# Mutating an antibody Fv against a nuclear transport factor 2 family protein

The target is a bacterial nuclear transport factor 2 family protein: MTRAEQVGLAWEKAYMRGDYSSIEELLHPDYICFDHRMGMEVDFEAEKSLVKTVSQFLTLSTLKILYENDDVMVGLVFSKYKEVPPRFMASMITGHFKDGKLFRNEIVREVLDYDPAETRDWNWEDYE

The starting Fv, with heavy (HC) and light (LC) chains each numbered sequentially, is: VH: QVQLQQSGAELARPGASVKLSCKASGYTDTVLVFNWVKQRTGQGLEWIGEIGDQKQLIYYNEKFKGKATLTADKSSSTAYMQLSSLTSEDSAVYFCTRLALDFDDGFPFFRYWGQGTLVTVSA VL: QAVVTQESALTTSPGETVTLTCRSSTGKNFSSQLSNWVQEKPDHLFTGLIGGTSGTVPGVPARFSGSLIGDKAALTITGAQTEDEAIYFCALLIGIDWVFGGGTKLTVL

A model of the two together, with the target as the first chain:
Amino acid sequence: MTRAEQVGLAWEKAYMRGDYSSIEELLHPDYICFDHRMGMEVDFEAEKSLVKTVSQFLTLSTLKILYENDDVMVGLVFSKYKEVPPRFMASMITGHFKDGKLFRNEIVREVLDYDPAETRDWNWEDYE
Amino acid sequence: QVQLQQSGAELARPGASVKLSCKASGYTDTVLVFNWVKQRTGQGLEWIGEIGDQKQLIYYNEKFKGKATLTADKSSSTAYMQLSSLTSEDSAVYFCTRLALDFDDGFPFFRYWGQGTLVTVSA
Amino acid sequence: QAVVTQESALTTSPGETVTLTCRSSTGKNFSSQLSNWVQEKPDHLFTGLIGGTSGTVPGVPARFSGSLIGDKAALTITGAQTEDEAIYFCALLIGIDWVFGGGTKLTVL
């Protein structure tokens, strides 16, 4: 399991089980997230708050690692919000490593006008 | 219309357990997210924990871990809170409230509250 | 552990504009953005008024609005009414915990 894959699984535990201990172990002490939708840097405490605000209401796909090396990772993830009708989001996430720890995340989010699972061989029930 | 109906008052002895209920009605949402709040006489509000009706995950205020246990029954739209090992410090009114998320505004909102359940622990 | 601070009491008159504030002990602006305002009337009658810091909420009287003032969440009542006499609690989301302030008693004379 690569470092990027460990990061993805650790965030999955946070979103789906409220368990932030795995991701906290992977973070650099000076970790910062920049969310481009909000236009601001947030620390881990603030990021936990943001995850909590949505965690009861969404299903998260697996983070697909698009690129990784010792310094950086890039992933793509989808979310389904359990509204009527359901709403969907795509998130592109870049992570930067320092001393083997996740030092900086940057997140770009896009609201989707379509269900991303409708692209063959993919369904939300696999992630619930 | 939209209502959260809580169970009746409880009188208990130290060391006992009580189980409170909160039934939601009039909702059209697919996910009901319940939060529990404690209010002691003459004191403010204390958040206890959160559970969704689908039991996907449960959040606890660390102060209430081991004291409170949250469960939910999706088929009846009912959330439960068990308080164990009761002491006089647990005497309070306990409220349930529903947390909602508006996708477009993206913020949590405690619009509707139950009527409260009085728990009295006799010394 | 974070503490949420509110004014203990405020007095206003019918038709006046009054603003209640709420701040975490950490002083971080982000904590105030994840705020809730809740009204308590006699006999434990709680009603949510505002989530977040962006203006008004549909289905809540438009005289109630939320905003961010510096590092504080704010609830503004524009044109206060006698029925607005109540206790107003602020809750901030800090980490995974909702932390309530001590409440502000609003008197409308």
């Amino acid at each position: 399991m690569t470092r990027a894959e460990q990061v993805g699984l650790a965030w999955e535990k946070a979103y789906m089980r409220g368990d932030y201990s795995s991701i906290e172990e992977l973070l650099h002490p000076d970790y910062i997230c920049f969310d481009h939708r909000m236009g601001m840097e947030v620390d881990f405490e603030a990021e936990k708050s943001l995850v909590k605000t949505v965690s009861q209401f969404l299903t998260l796909s697996t983070l697909k690692i698009l690129y990784e090396n010792d310094d950086v990772m890039v992933g793509l993830v989808f979310s389904k919000y359990k509204e009527v009708p359901p709403r969907f989001m795509a998130s592109m996430i870049t992570g930067h490593f320092k001393d083997g720890k996740l030092f900086r995340n940057e997140i770009v989010r896009e609201v989707l006008d379509y269900d991303p699972a409708e692209t063959r061989d993919w369904n939300w029930e696999d992630y619930e | 219309q939209v209502q959260l109906q809580q169970s009746g008052a409880e009188l208990a002895r130290p060391g006992a357990s009580v189980k409170l209920s909160c039934k939601a009605s009039g909702y059209t949402d697919t996910v009901l997210v319940f939060n529990w709040v404690k209010q002691r006489t003459g004191q403010g509000l204390e958040w206890i924990g959160e559970i969704g009706d689908q039991k996907q995950l449960i959040y606890y205020n660390e102060k209430f871990k081991g004291k409170a246990t949250l469960t939910a029954d999706k088929s009846s739209s009912t959330a439960y809170m068990q308080l164990s090992s009761l002491t006089s410090e647990d005497s309070a009114v306990y409220f349930c409230t529903r947390l909602a998320l508006d996708f477009d505004d993206g913020f949590p909102f405690f619009r509707y509250w139950g009527q409260g359940t009085l728990v009295t622990v006799s010394a | 552990q974070a503490v949420v601070t509110q004014e203990s009491a405020l007095t206003t008159s019918p038709g006046e504009t009054v603003t209640l504030t709420c701040r975490s002990s950490t002083g971080k602006n982000f904590s105030s953005q994840l705020s809730n305002w809740v009204q308590e009337k006699p006999d434990h009658l709680f009603t949510g008024l505002i989530g977040g810091t962006s203006g008004t909420v549909p289905g809540v009287p438009a005289r109630f609005s939320g905003s961010l003032i510096g590092d504080k969440a704010a609830l503004t009542i524009t044109g206060a009414q006698t029925e607005d006499e109540a206790i107003y609690f602020c809750a901030l989301l800090i980490g995974i915990d909702w932390v309530f302030g001590g409440g502000t008693k609003l008197t409308v004379l």

Every structure and outcome here comes from prediction, not from experiment.

## Trial 1: HC V33Y/G52K/A100P and LC G95P

These four mutations are computed to be strongly unfavorable, and the starting design remains the incumbent. In that design, HC Val33 rests against target Gln56 and Phe57, HC Gly52 and Ala100 graze the same pair, and the backbone of LC Gly95 hydrogen-bonds to target Ser49. The variant cannot be placed reliably. Larger side chains and rigid prolines may not fit so close to the target, but no single mutation can be blamed.

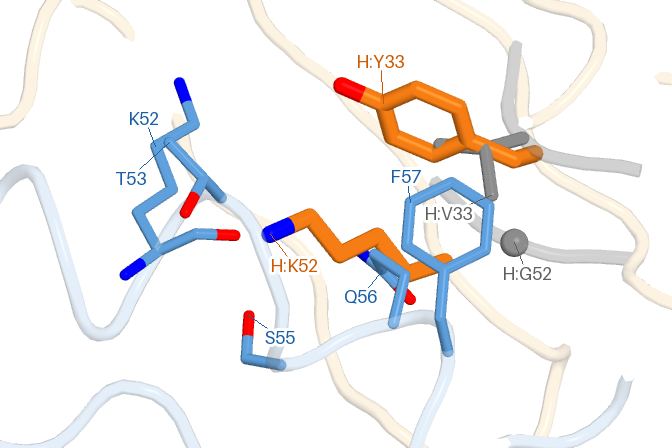
HC G52K and V33Y are overlaid on the earlier pose near target Gln56 and Phe57, with old side chains gray, new ones orange and target residues blue. Here and below, any dashes link polar atoms that lie close in one sampled model; the text goes by what most predictions agree on, which may be fewer bonds.

## Trial 2: HC I51P

Computed binding goes down sharply with I51P. HC Ile51, in CDR-H2, only brushes target Gln56, and proline makes no lasting contact. Nearby, HC Thr30 leaves target Val84, although new polar contacts form with target Lys82 and Val84. The contacts explain little; proline may distort the backbone supporting the loop.

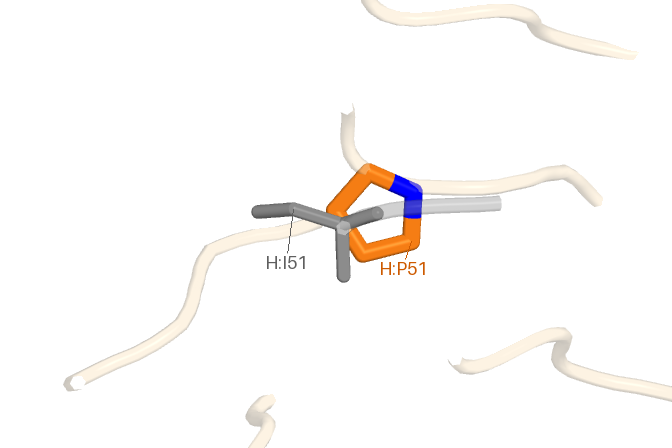
HC I51P is shown with the old binder overlaid on the new pose and no target residue close enough to draw.

## Trial 3: LC G95R

G95R is predicted to impair binding. In CDR-L3, arginine trades the glycine's backbone hydrogen bond to target Ser49 for a salt bridge with target Glu45, while HC Leu101 loses target Val54. An exposed ion pair apparently does not repay the disturbed fit.

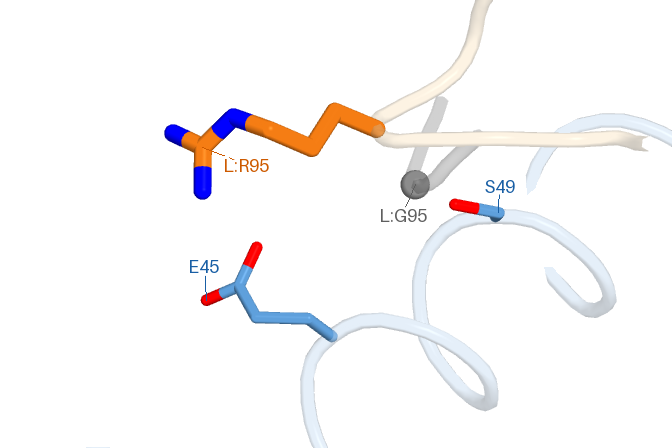
LC G95R is shown with target Glu45 and Ser49.

## Trial 4: HC I51T/L57P and LC F30K/W98R

This combination is predicted to be harmful, and the pose shifts. LC Phe30 covers a greasy target patch of Met38, Met40, Val42, Ala46 and Leu50, which lysine abandons. HC Leu57 lies against target Arg17, Ser55 and Gln56, whereas proline just reaches Arg17. HC Thr51 makes no persistent contact. LC Arg98 hydrogen-bonds to target Ser49 and Thr53 but sits near the like charge of target Lys52. Lost packing and repulsion may both contribute.

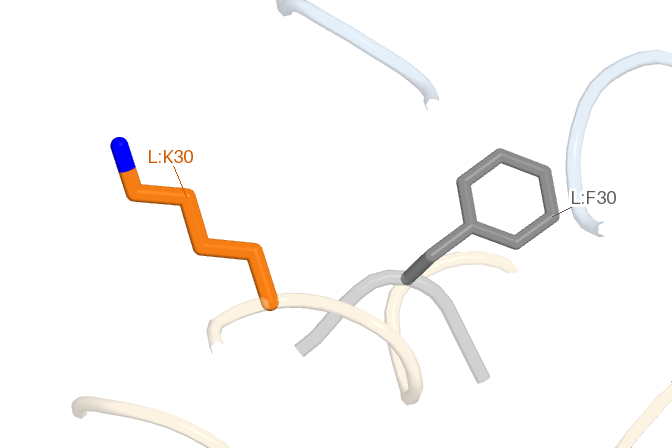
LC F30K is shown with the old binder overlaid on the new pose and no target residue within drawing range.

## Trial 5: HC A100Y/F103R and LC L34S/G95H

The set is predicted to impair binding severely. HC Phe103, in CDR-H3, nestles among target Tyr81, Arg87, Met89 and Val111; arginine leaves this site and merely skims target Glu83. A positive charge plausibly suits neither the nonpolar residues nor Arg87. HC Tyr100 and LC Ser34 lose their predecessors' faint contacts, while LC His95 keeps the backbone bond to target Ser49.

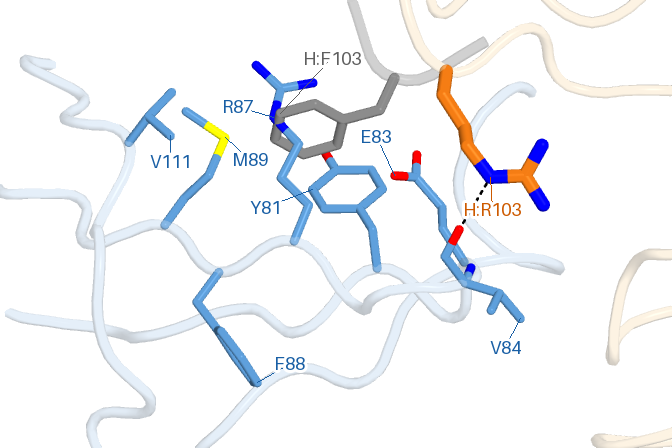
HC F103R is shown with target Tyr81, Glu83, Arg87, Met89 and Val111.

## Trial 6: HC L57N

L57N is predicted to be harmless but brings no gain, so the incumbent stays. Asparagine still touches target Gln56, giving up leucine's backbone hydrogen bond to it and the contacts with target Arg17 and Ser55. Leucine's interactions here therefore seem dispensable.

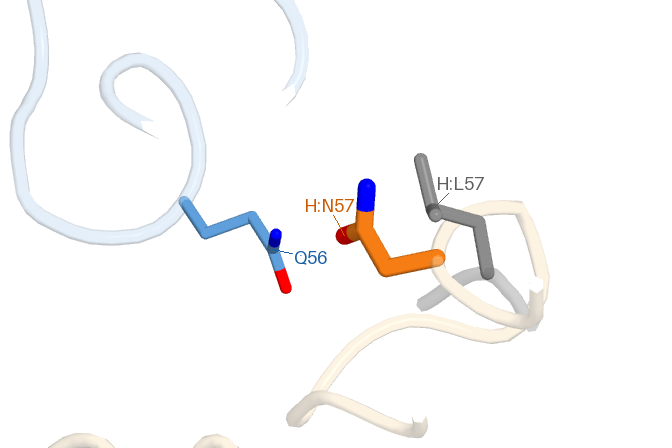
HC L57N is shown beside target Gln56, with the old binder overlaid on the new pose.

## Trial 7: HC V31D/L57F and LC G95D/I96V

Together these mutations are computed to be highly unfavorable. HC Asp31 adds a salt bridge to valine's contact with target Lys82, but LC Asp95 brings negative charge close to target Glu45. HC Phe57 meets target Arg17 and Gly18, losing the backbone bond to Gln56, and the shorter LC Val96 no longer reaches target Tyr20. Repulsion and lost contacts may outweigh the new ion pair.

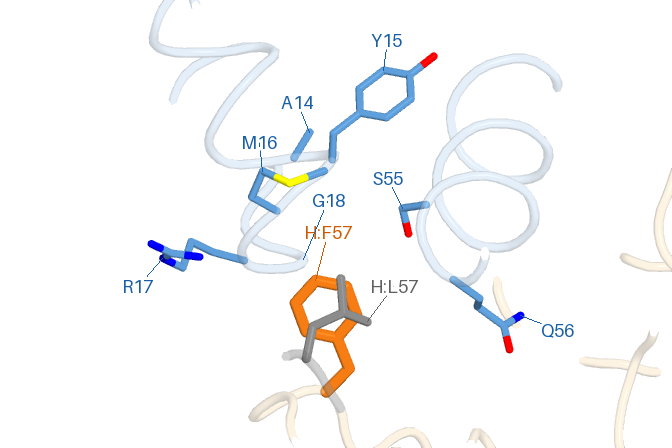
HC L57F is shown with target Arg17, Gly18, Ser55 and Gln56.

## Trial 8: LC F30G/L34P/L93V/I96F

Computed binding falls with these four mutations. Glycine at LC 30 leaves the target's Met40 and Val42 patch without its aromatic ring. LC Pro34 reaches target Leu50, LC Val93 exchanges target Lys52 for Thr53, and LC Phe96 adds target Lys48 and Lys52 to its packing. Removal of the Phe30 ring is a plausible cause, though it is not tested alone.

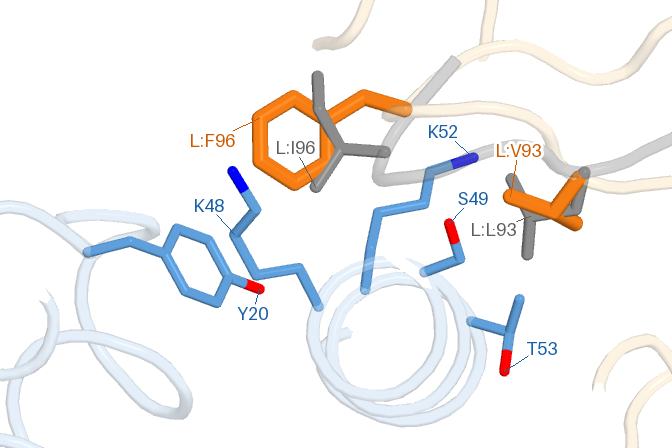
LC I96F and L93V are shown with target Tyr20, Lys48, Ser49, Lys52 and Thr53.

## Trial 9: HC L57R/F103L and LC I94T/G95S

This variant is predicted to bind far more weakly. HC Leu103 keeps the phenylalanine's partners, LC Ser95 keeps the bond to target Ser49, and LC Thr94 remains peripheral. HC Arg57 replaces leucine's contacts with a hydrogen bond to the target Lys52 backbone. CDR-H1 also loosens, with HC Thr30 losing target Lys82 and Val84 and HC Val33 losing target Phe57. Which mutation drives the decline is unclear.

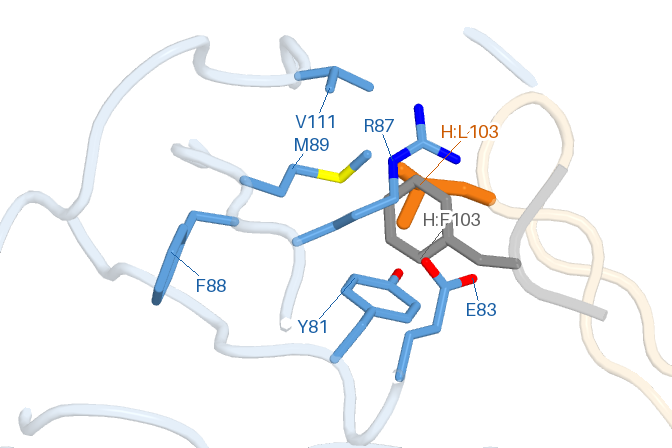
HC F103L is shown with target Tyr81, Arg87, Met89 and Val111.

## Trial 10: HC L57W

With L57W, computed binding is essentially unchanged, and the mutation is not kept. Like asparagine, tryptophan contacts only target Gln56, while HC Phe107 picks up target Met38 and LC Phe30 picks up target Ile32. Position 57 seems to have room for a large ring without rewarding it.

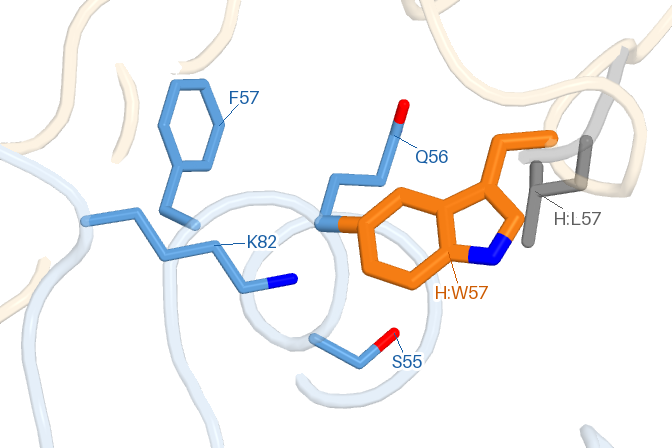
HC L57W is shown near target Ser55, Gln56 and Phe57, with the old binder overlaid on the new pose.

## Trial 11: HC V33D

V33D is computed to be unfavorable. Aspartate gains a hydrogen bond to target Gln56 but loses valine's contact with target Phe57. A carboxylate is costly to strip of water, so a nonpolar side chain probably suits this aromatic neighbor better.

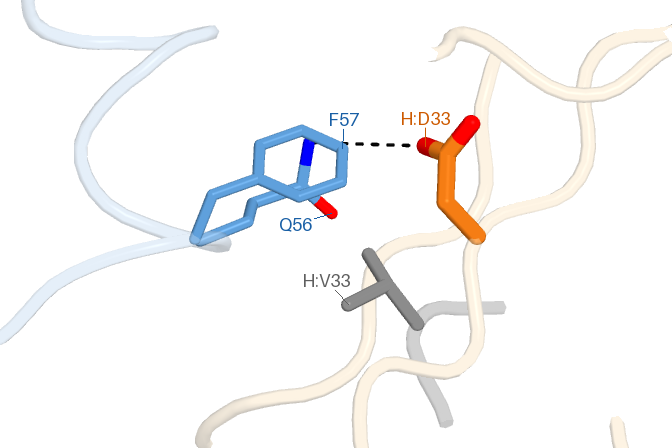
HC V33D is shown with target Gln56 and Phe57.

## Trial 12: LC L93R

L93R is predicted to be very harmful. Leucine lies along the target helix at Ser49 and Lys52; arginine instead hydrogen-bonds to target Thr53. LC Ile96 loses its backbone bond to Lys52, and LC Phe30 loses target Val42. A long cation near that lysine may unsettle the light chain's fit.

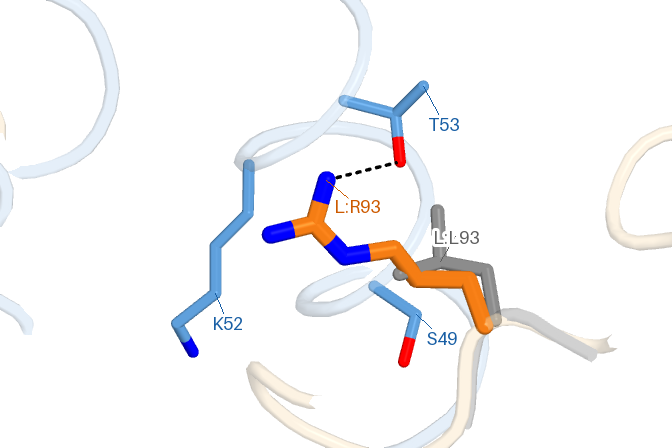
LC L93R is shown with target Ser49, Lys52 and Thr53.

## Trial 13: HC L57I

L57I is predicted to improve binding, and this variant becomes the incumbent. Isoleucine keeps target Arg17, Ser55 and the backbone bond to Gln56, and adds target Met16. New hydrogen bonds join the HC Gly52 backbone to Gln56 and HC Lys55 to the target Leu58 backbone, although CDR-H3 loses some contact with target Tyr81 and Val111. Since leucine, asparagine and tryptophan fare alike, the gain may come from isoleucine's branched shape seating CDR-H2 more closely.

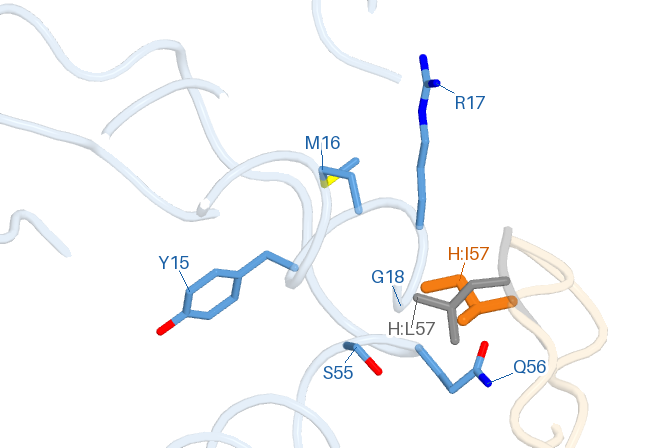
HC L57I is shown with target Met16, Arg17, Ser55 and Gln56.

## Trial 14: LC I96L

I96L is computed to be neutral against the new incumbent and is not adopted. Leucine preserves the packing with target Tyr20 and Lys52 and the backbone bond to Lys52, and also touches target Lys48. Either isomer appears to serve.

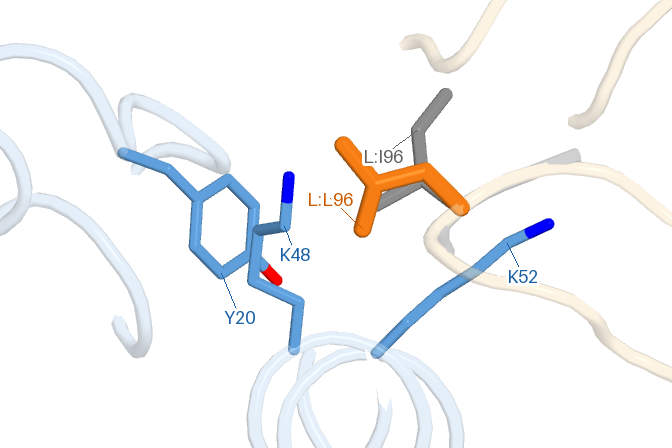
LC I96L is shown with target Tyr20, Lys48 and Lys52.

## Trial 15: HC K55A/Y59M/L101F and LC F30W

Computed binding drops steeply with this group. Alanine removes the hydrogen bonds from HC Lys55 to the target backbone at Tyr15, Ser55 and Leu58. Methionine cannot reproduce those from HC Tyr59 to target Tyr20 and Ser55, and the salt bridge between HC Glu50 and target Lys52 disappears. LC Trp30 retains only target Ala46, while HC Phe101 adds target Tyr81. The dismantled CDR-H2 polar network is a likely contributor.

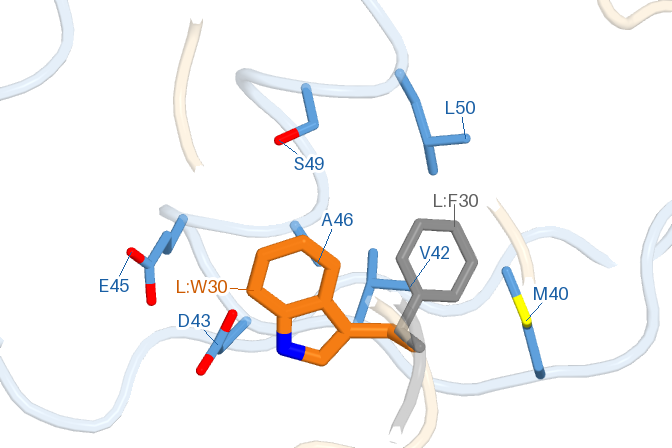
LC F30W is shown with target Met40, Val42 and Ala46.

## Trial 16: HC T30P/Q54D/L101F/P108T

These mutations are computed to be favorable, and all four enter the incumbent. HC Pro30 exchanges threonine's hydrogen bond to the target Lys82 backbone for packing along the loop from Lys82 to Val84. HC Asp54 forms a salt bridge with Lys82, which glutamine scarcely reached. HC Phe101 extends leucine's contacts with target Val54 and Phe57 to Thr53 and Tyr81, and HC Thr108 keeps proline's contact with Thr53.

Better charge pairing and fuller aromatic packing could both help, but neither is isolated. L101F also appears in trial 15, so it does not guarantee a predicted gain.

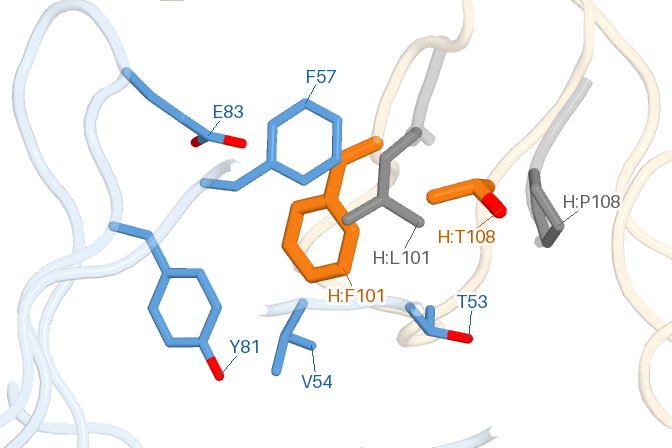
HC L101F and P108T are shown with target Thr53, Val54, Phe57 and Tyr81.

## Trial 17: HC Y59R/F103L/F107M and LC F30H

This set is predicted to impair binding greatly, and the incumbent stands. The pose shifts, and HC Arg59 trades tyrosine's hydrogen bonds to target Tyr20 and Ser55 for one to Ser49. LC His30 slips off target Met40, Val42 and Ala46, and the salt bridge from HC Glu50 to target Lys52 breaks. HC Leu103 holds its site and HC Met107 gains packing with target Thr53 and Val54, which suggests the trouble lies more with the other two mutations.

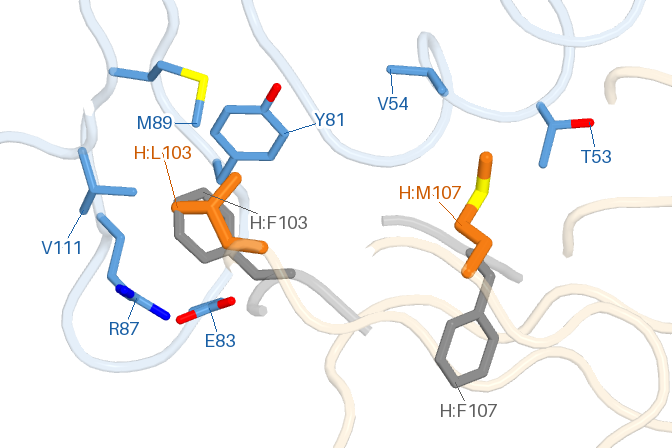
HC F103L and F107M are shown with target Thr53, Val54, Tyr81, Arg87, Met89 and Val111.

## The resulting design

The best design carries HC T30P/Q54D/L57I/L101F/P108T with an unchanged light chain. It has a confidently modelled interface and is predicted to bind far better than the start.

Its sequence is: VH: QVQLQQSGAELARPGASVKLSCKASGYTDPVLVFNWVKQRTGQGLEWIGEIGDDKQIIYYNEKFKGKATLTADKSSSTAYMQLSSLTSEDSAVYFCTRLAFDFDDGFTFFRYWGQGTLVTVSA VL: QAVVTQESALTTSPGETVTLTCRSSTGKNFSSQLSNWVQEKPDHLFTGLIGGTSGTVPGVPARFSGSLIGDKAALTITGAQTEDEAIYFCALLIGIDWVFGGGTKLTVL

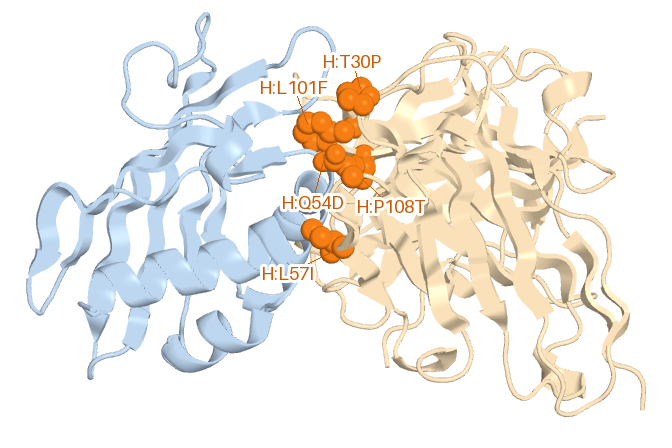
The whole final complex is shown with the target pale blue, the binder pale orange and side chains that differ from the start as orange spheres.

## What this target wants from a binder

The predictions favor nonpolar coverage of the target helix around Ser49 to Phe57, with valine at HC 33 and leucine at LC 93. Isoleucine is the best residue tried at HC 57, and isoleucine or leucine serves at LC 96. On weaker evidence from combined mutations, they favor phenylalanine at HC 101 against target Phe57 and Tyr81, at HC 103 beside target Met89, and at LC 30 over target Met40 and Val42.

The favored polar contacts, also not tested singly, center on CDR-H2. HC Glu50 and Asp54 pair with target Lys52 and Lys82, HC Lys55 bonds to the target backbone, and HC Tyr59 bonds to target Tyr20 and Ser55. HC Pro30 lines the target's Lys82 loop, and HC Asp104 pairs with target Arg87.

The predictions argue against proline at HC 51, charge at HC 33 or LC 93, and replacing LC Gly95, although only arginine is tested alone there. Above all, they discourage giving up close nonpolar packing for a new hydrogen bond or salt bridge.